The target here is an Knr4/Smi1-like domain-containing protein from an unclassified Pseudanabaena, and its site asks two things of a binder at once. A greasy patch of leucine, isoleucine and phenylalanine wants apolar side chains pressed against it, while the ground around it is crowded with aspartate and glutamate, which favor positive charge. A few target arginines at the edges complicate the picture, since they repel the very charges that the acids invite.

Target sequence: MSDKERVKATWQRLEKWLGENFPPALENLRDPATDEAIASVESQIQMLLPQAVKESFKIHNGEEHNYLPGVLADEFWLIPLEHACETWRQLKDLAVELFGNEDNPTQWRSQVEGGIIFIKGSVKPLIGSPKWFPIADMNGDIIRFLDFDPPDGGTVGQVIEIDAEACQFQVIAPSFLEHLEQYAADLEAGLYAIEDGYLQSRDRLSLEELRIWGVPEYLKK

Starting binder sequence: MRRPLDEIERSAPATRYIWLELLAERFEEVRAENGGLPPDQEELYQKVLRALAGMSDLAAELEAYIREQDEANGGRREERYERYRAARR

Here is the predicted structure of the unmutated complex.
């Protein structure tokens, strides 16, 4: 099955579930982006978006408003192209202003060992990057990006989640398409409930303890 | 349908503002915990404070926007964030 077919099928699963379980959320989905709008964003960010990402934008250009009710769980806003481009610009400009464009793995390891930041997987603990394209936004505090500059052990185009409030940096999926498919599967598996007017993770009792986040592999040298 | 331009024009600068405020809070936590900051971290903290000062003419509007968004999402965001973080493993 092609990436285009997989994206289309996944949106059909999402819309079916939402139509049956949380219909007001569907009203927040925007119309498709045009090929011209997508190409314009690619020119501005000086990167090509993966085909699955472009196909998804050509089904829905994100959500109209960034508050409840919405189609993503846990208050994440599916970001429209034009807003994503501006968020990209704001954060990469801030990152350049504060840190420049230099990787500093010795400092990152020291910060992890000192309990200042927390890293899970092959992701650089930056506050922005010209190589990070935002796709989902929880109130400005937690943002999911497509990561086109992973460190060793990561995958170009992987989905990362940057939690600025908790100083947590993690890889959550190897691609946008796998991220979207996993979300559809999780919805269908009942891992989310509608509570207080939005879709949120169920409070799960688990015998598995939270793992202590250690130094990620790419920083162990 | 045309979307409100004010929301889009505020949300990205609000994200920048939020991240600067969170960074400043983190530097103060580290300073309090360790009894100071190393000189290179102190220099970075001063850059954060200058960047916040550069947003001072917008701060009241952005803070109002952030409050509006929290209220629109039902308030109690610390409780909701803790629940999310516990569940997202």
């Amino acid at each position: 099955m092609s990436d285009k077919e997989r994206v289309k099928a996944t949106w059909q699963r999402l819309e079916k579930w939402l139509g049956e379980n949380f219909p007001p959320a569907l009203e927040n989905l925007r119309d498709p982006a045009t090929d011209e709008a997508i190409a314009s964003v690619e020119s501005q960010i000086q990167m090509l978006l993966p085909q699955a990402v472009k196909e998804s934008f050509k089904i829905h250009n994100g959500e109209e408003h960034n508050y409840l009710p919405g189609v993503l769980a846990d208050e994440f806003w599916l970001i429209p192209l034009e807003h994503a481009c501006e968020t990209w610009r704001q954060l990469k400009d801030l990152a350049v202003e504060l840190f420049g464009n230099e990787d500093n793995p010795t400092q990152w390891r020291s910060q992890v060992e000192g309990g200042i930041i927390f890293i899970k997987g092959s992701v650089k603990p930056l506050i922005g990057s010209p190589k990070w394209f935002p796709i989902a936004d929880m109130n400005g505090d937690i943002i999911r990006f497509l990561d086109f500059d992973p460190p060793d052990g990561g995958t170009v185009g992987q989905v990362i989640e940057i939690d600025a409030e908790a100083c947590q940096f993690q890889v959550i999926a190897p691609s946008f398409l796998e991220h979207l498919e996993q979300y559809a599967a999780d919805l269908e598996a009942g891992l989310y409930a509608i509570e207080d007017g939005y879709l949120q993770s169920r409070d799960r009792l688990s015998l598995e303890e939270l793992r202590i986040w250690g130094v990620p592999e790419y920083l162990k040298k | 349908m045309r979307r409100p331009l004010d929301e889009i024009e505020r949300s990205a600068p609000a994200t920048r503002y939020i991240w600067l405020e969170l960074l400043a809070e983190r530097f103060e936590e580290v300073r309090a915990e360790n009894g100071g900051l190393p000189p290179d971290q102190e220099e970075l903290y001063q850059k954060v404070l200058r960047a916040l000062a550069g947003m001072s003419d917008l701060a009241a509007e952005l803070e109002a926007y952030i409050r509006e968004q929290d209220e629109a999402n039902g308030g109690r965001r610390e409780e909701r964030y803790e629940r999310y973080r516990a569940a997202r493993r």

Nothing here has been measured in a laboratory: the structures are computed, and each effect is called from how confident a structure prediction model is in the interface.

The starting binder is a small bundle of three helices. On helix 1, W19 sits in the greasy patch, against the target's L91, I127, I143, F145 and I162, and R16 pairs with the target's E97. Helix 3 carries a row of arginines facing the target's acids. Helix 2 adds leucine and valine packing near the target's L98.

The first mutation is N73R, near the end of helix 2. N73 lies against the target's Y67 and L68 and hydrogen-bonds to N139 and the backbone of L68. Think of N73R as an upgrade to predicted binding; it becomes the current lead. R73 keeps the N139 bond, adds a salt bridge to the target's E75 and bonds to the backbone of N66 and E75. The likely gain is a positive charge beside an acid.

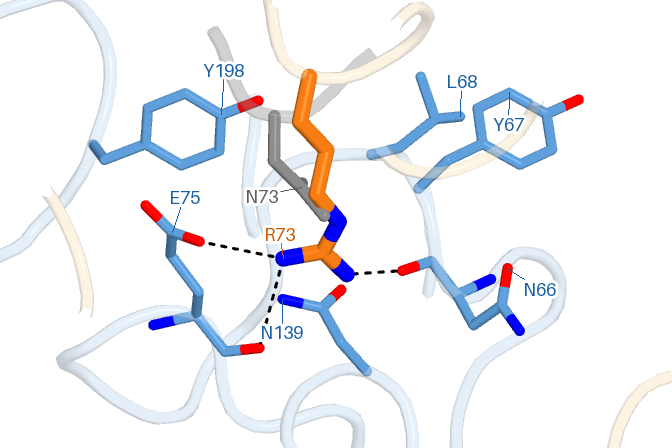
Close-up of N73R, old side chain gray and new one orange, with target residues N66, Y67, L68, E75, N139 and Y198 in blue. These views use one predicted model apiece and draw its polar contacts as dashes; only those that persist from model to model count as bonds in the text.

Next comes I8H, at the start of helix 1, where I8 packs on the target's H83. Upon I8H, the complex is predicted to form about as readily as before, so the current lead stays. H8 has only slight contact with H83. Perhaps this edge contact contributes little to begin with.

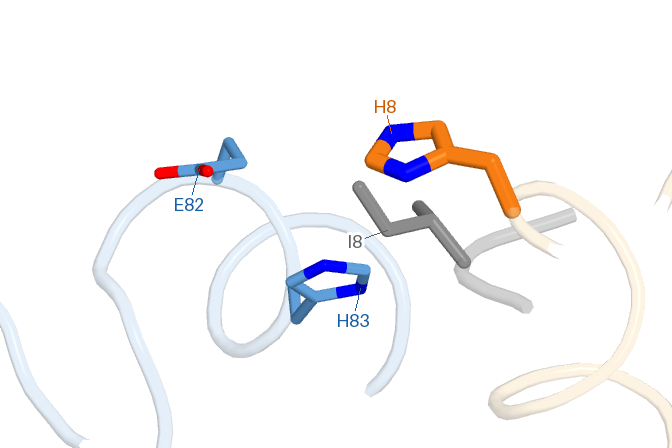
Close-up of I8H, with target residues E82 and H83.

R73F returns to helix 2 and replaces the arginine that holds the target's E75 and N139. The R73F variant is predicted to bind far less tightly than the current lead, which is kept. F73 rests on the target's N66, Y67 and Y198 but makes no polar contact. An uncharged ring cannot replace the salt bridge to E75, which probably accounts for part of the loss.

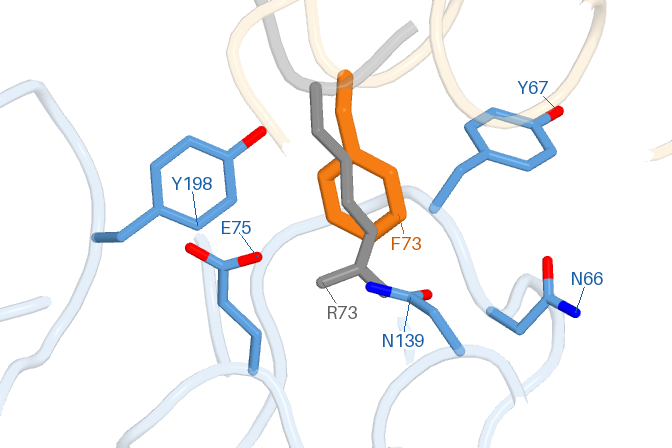
Close-up of R73F, with target residues N66, Y67, E75, N139 and Y198.

I18N sits mid-helix 1, beside W19, where I18 packs on the target's D141. My guess, from the prediction, is that I18N weakens binding by a large margin; the lead is unchanged. Yet N18 gains hydrogen bonds to D141 and to the backbone of G140. The new bonds evidently don't compensate, and the likely cost is swapping an apolar side chain for a polar one next to the greasy patch.

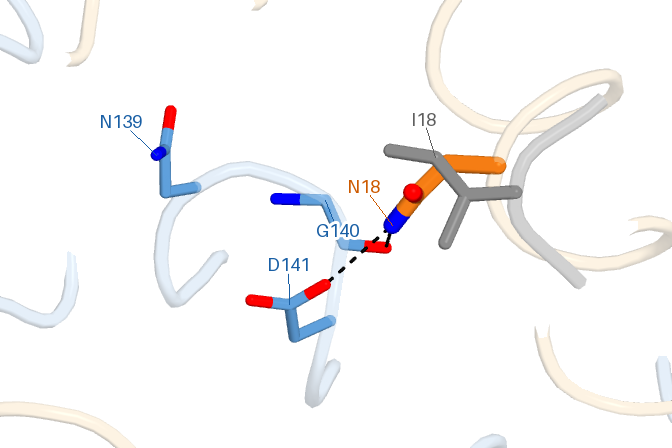
Close-up of I18N, with target residues N139, G140 and D141.

Three mutations now arrive together: R73N+E79K+Y84R. R73 holds the target's E75 and N139; E79, on helix 3, has no steady target contact; Y84, also on helix 3, packs among D74, F76, M138 and I142 and hydrogen-bonds to R144 and E161. Think of the trio as a predicted upgrade, and as the new current lead. N73 packs on Y67 and bonds to Y198, K79 still touches nothing steadily, and R84 forms salt bridges with the target's D163 and E165 while packing on L207 and L210. Charge pairing at position 84 is a plausible contributor, but this variant cannot divide the credit.

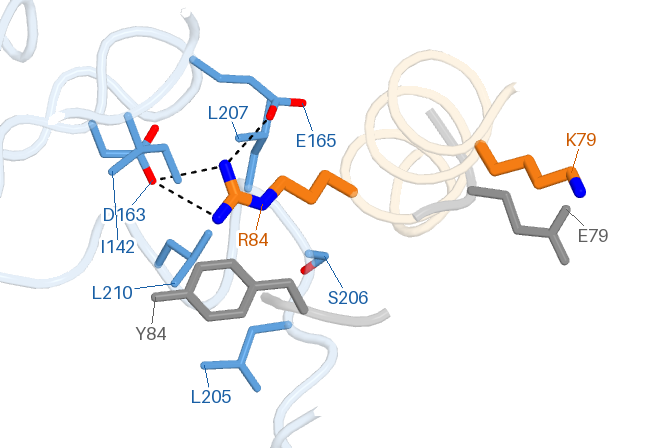
Close-up of Y84R and E79K, the old binder laid onto the new pose, with target residues I142, D163, E165, L205, S206, L207 and L210.

R16A trims helix 1, where R16 packs on the target's L94 and pairs with E97. Upon R16A, the complex is predicted to form far less readily, and the lead stands. A16 only grazes L91 and L94. Losing both the charge and the reach of arginine is the simplest explanation.

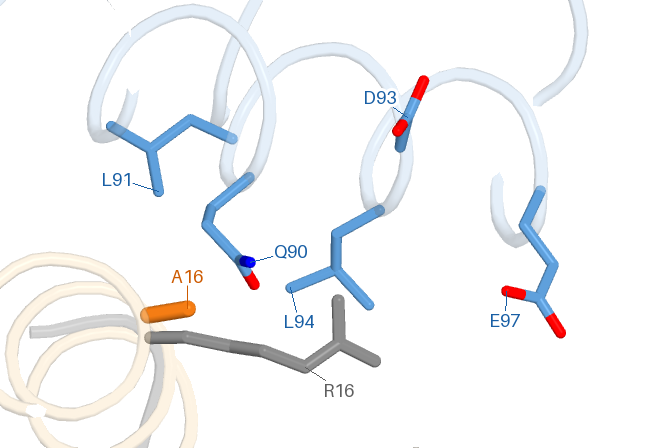
Close-up of R16A, with target residues Q90, L91, D93, L94 and E97.

R76Y is on helix 3, where R76 packs on the target's E75 and Y198 and makes a salt bridge with E75. The R76Y variant is predicted to bind far less tightly than the current lead, which remains in place. Y76 still packs on both residues, so what disappears locally is the salt bridge. The missing positive charge is the likely cause, though some contacts with R211 fade as well.

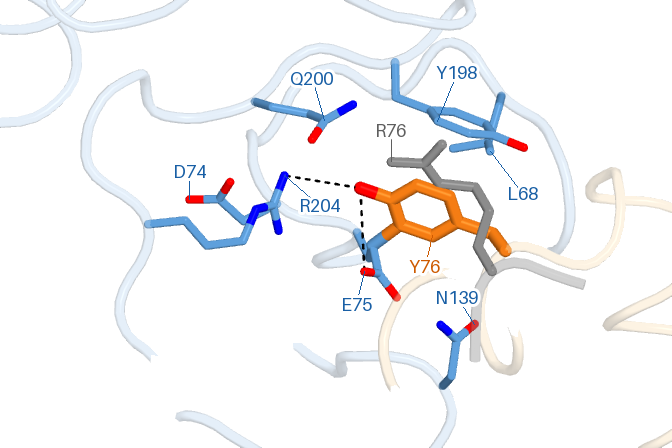
Close-up of R76Y, with target residues L68, D74, E75, N139, Y198, Q200 and R204.

R84H tests the arginine that bridges the target's D163 and E165 and packs on L207 and L210. My guess, again from the prediction, is that R84H weakens binding greatly; R84 stays. H84 keeps a hydrogen bond to E165 but loses D163 and both leucines. Histidine is shorter and usually carries less positive charge, which fits the loss.

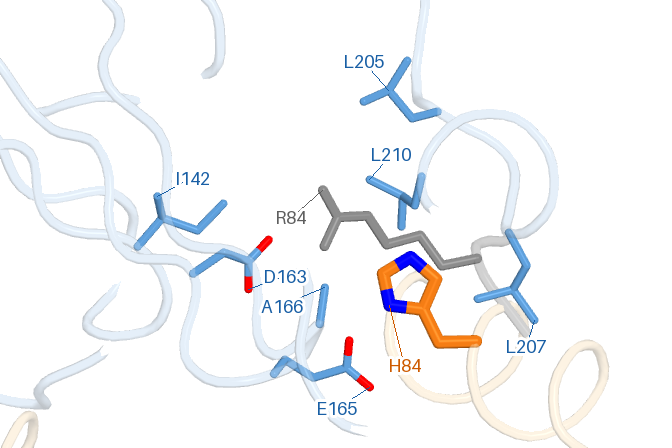
Close-up of R84H, with target residues I142, D163, E165, A166, L205, L207 and L210.

Y81H lies one turn before that position on helix 3. Y81 hydrogen-bonds to the target's D141 and packs on D141 and E165. Think of Y81H as a neutral edit for predicted binding, about level with the lead, which is not replaced. H81 makes the same contacts. Both side chains are polar rings, so the swap plausibly costs little.

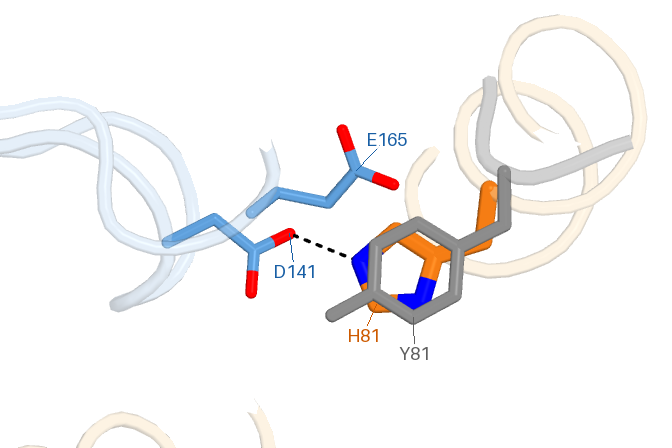
Close-up of Y81H, with target residues D141 and E165.

R84Y puts tyrosine back at position 84 in place of the arginine paired with D163 and E165, leaving N73 and K79 alone. Upon R84Y, the complex is predicted to form far less readily, and the lead keeps R84. Y84 packs on the target's E165 and A166 but has no salt bridge. This isolates the arginine: within this lead it matters, probably through its charge.

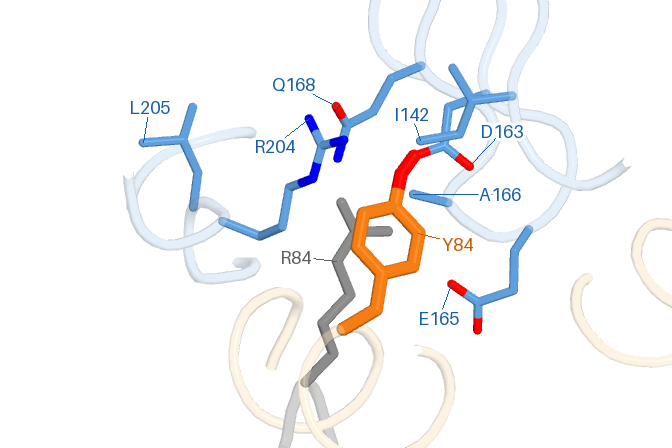
Close-up of R84Y, with target residues I142, D163, E165, A166, Q168, R204 and L205.

A51P falls within helix 2, where A51 makes only light contact with the target's L94, E97 and L98. The complex between the target and the A51P variant is predicted to bind far less tightly than the current lead, which carries on. P51 has no steady target contact, and the whole pose shifts. Proline disrupts helices, so the damage probably comes through the binder's own shape.

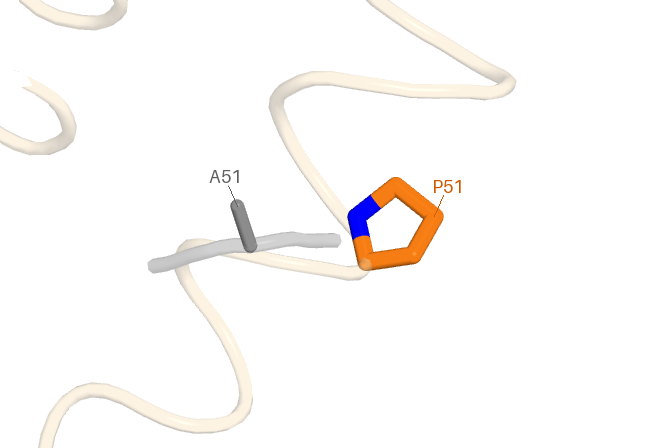
Close-up of A51P, the old binder laid onto the new pose, with no target residue close enough to be drawn.

P13L is on helix 1, where P13 packs on the target's Q90. My guess, from the prediction, is that P13L strengthens binding, and L13 joins the current lead. L13 also packs on Q90, and nearby L23 now packs on I127. The contacts explain little of the gain; leucine suits a helix better than proline, which may help.

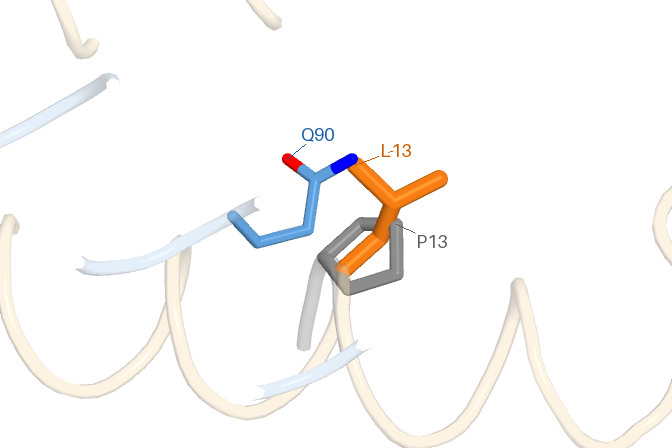
Close-up of P13L, with target residue Q90.

N73R is tried again, now in a lead where N73 packs on the target's Y67 and bonds to Y198. Think of N73R as neutral for predicted binding this time, with N73 retained. R73 packs on Y67 and N139 and hydrogen-bonds to N139, but does not regain the salt bridge to E75. R76 already pairs with that acid, which may leave a second arginine little to add.

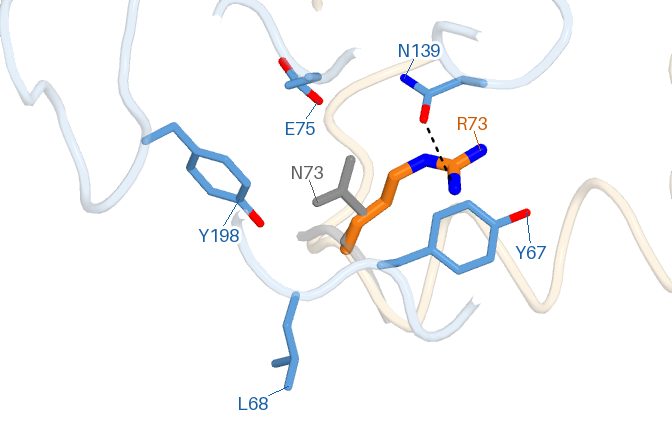
Close-up of N73R in the later lead, with target residues Y67, L68, E75, N139 and Y198.

L13M revisits helix 1, where L13 packs on Q90. Upon L13M, the complex is predicted to form about as readily, and L13 stays. M13 packs on Q90 too. Both side chains are apolar and comfortable in a helix, so the near tie is unsurprising.

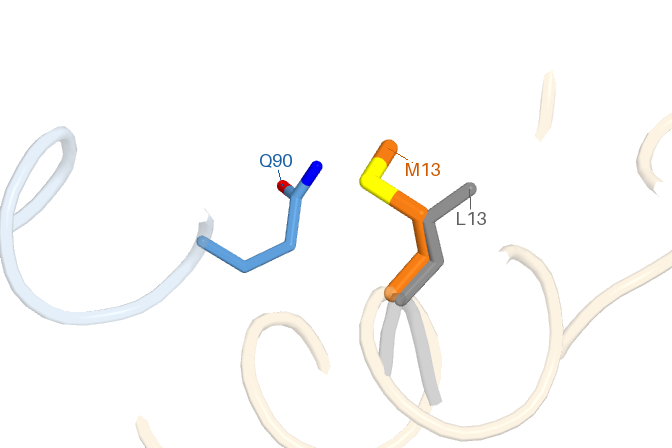
Close-up of L13M, with target residue Q90.

Another combined variant is A12L+N73I+R85Y. A12 packs on the target's E86 and Q90, N73 packs on Y67 and bonds to Y198, and R85, on helix 3, pairs with E165. The triple variant is predicted to bind far less tightly than the current lead, which is unchanged. L12 shifts to T87 and Q90, I73 has no steady target contact, and Y85 bonds to D163 and packs on L205. Lost polar and charged contacts probably contribute, but the three effects can't be separated.

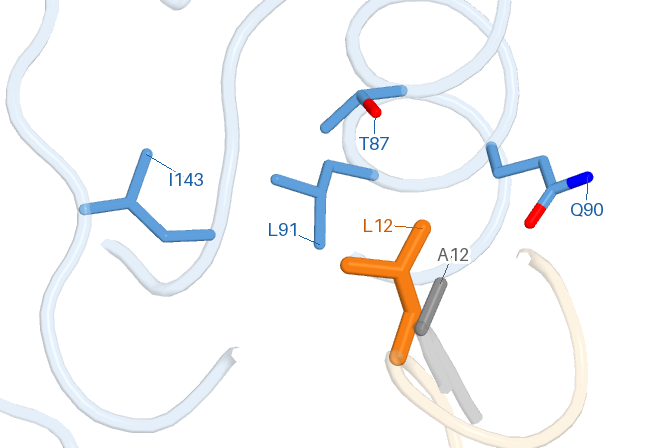
Close-up of A12L, the old binder laid onto the new pose, with target residues T87, Q90, L91 and I143.

R16N+F27V+R76I also comes as a set. R16 packs on the target's L94, pairs with E97 and bonds to the backbone of Q90; F27, on helix 1, packs on I116; R76 packs on Y198 and pairs with E75. My guess is that the set weakens predicted binding severely, so all three original residues stay. N16 keeps the Q90 bond but not the E97 salt bridge, V27 loses its steady contact, and I76 packs on E75 and Y198 without pairing. Two lost salt bridges are a likely part of the cost, with no way to apportion it.

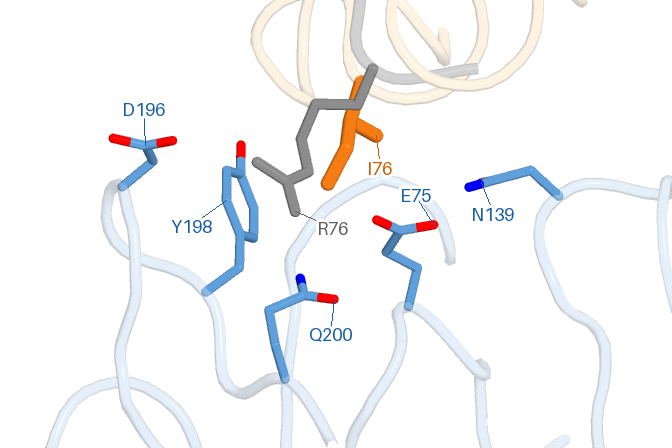
Close-up of R76I, with target residues E75, N139, D196, Y198 and Q200.

A12S+L23V+R26Q changes three helix 1 positions. A12 packs on the target's E86 and Q90, L23 on I127, and R26 on I116, C167 and R211, with a bond to the backbone of G115 despite the like charge of R211. Think of this set as a downgrade to predicted binding, a plain one, and the lead holds. S12 keeps E86 only, V23 scarcely reaches I127, and Q26 packs on C167 and bonds to the backbone of I116. Shorter side chains giving less packing is a reasonable inference, but no single mutation can be blamed.

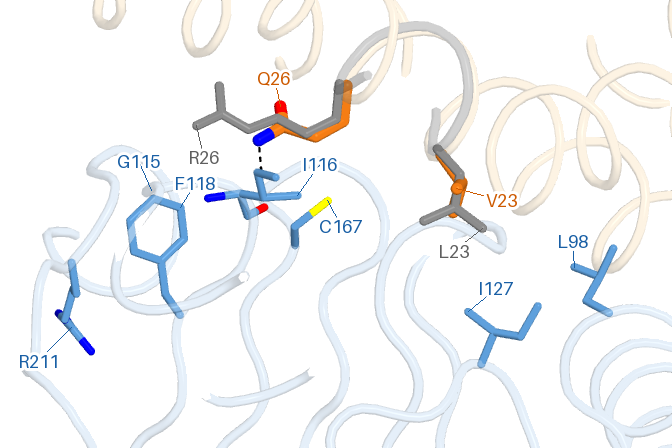
Close-up of R26Q and L23V, with target residues L98, G115, I116, F118, I127, C167 and R211.

The overall best is therefore the lead set by P13L. It differs from the starting binder by P13L+E79K+Y84R, with N73 back to its original residue, and is predicted to bind far better than the start.

Final binder sequence: MRRPLDEIERSALATRYIWLELLAERFEEVRAENGGLPPDQEELYQKVLRALAGMSDLAAELEAYIREQDEANGGRREKRYERRRAARR

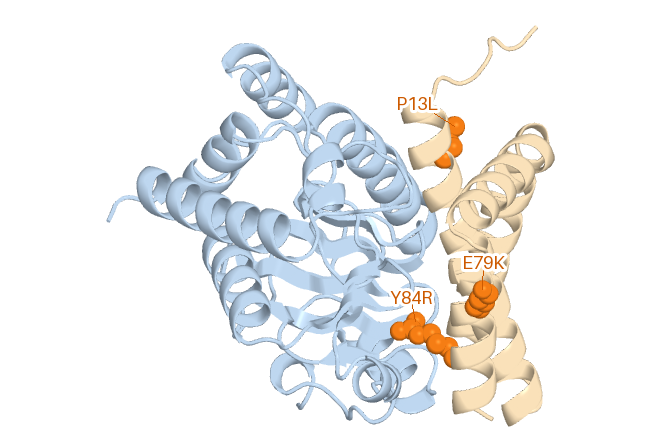
The whole final complex, target pale blue and binder pale orange, with the side chains that differ from the start as orange spheres.

What the predictions favor for this target is long positive side chains at a few set places, around an apolar core. Arginine at 84, facing the target's D163 and E165, beats both histidine and tyrosine when tested alone. Arginine at 76, facing E75, and at 16, facing E97, each lose heavily when replaced singly, and the combined variant that removes both agrees. Packing alone does not stand in for these charges.

Position 18, beside W19, favors an apolar side chain, even over one that gains hydrogen bonds. W19 itself makes the broadest apolar contact but is never varied, so its importance is only inferred. Position 73 suits a polar residue: asparagine and arginine come out level in the later lead, phenylalanine does badly in the earlier one, and isoleucine appears only in a poor combination. Position 13 accepts leucine or methionine, and leucine is favored over proline. Positions 8 and 81 tolerate histidine.

The things to avoid are proline within helix 2 at position 51, and uncharged replacements for the arginines at 16, 76 and 84. Changes at 12, 23, 26, 27 and 85 were seen only in losing combinations, so keeping the original residues there is the cautious choice, not a proven need. The separate worth of E79K remains open.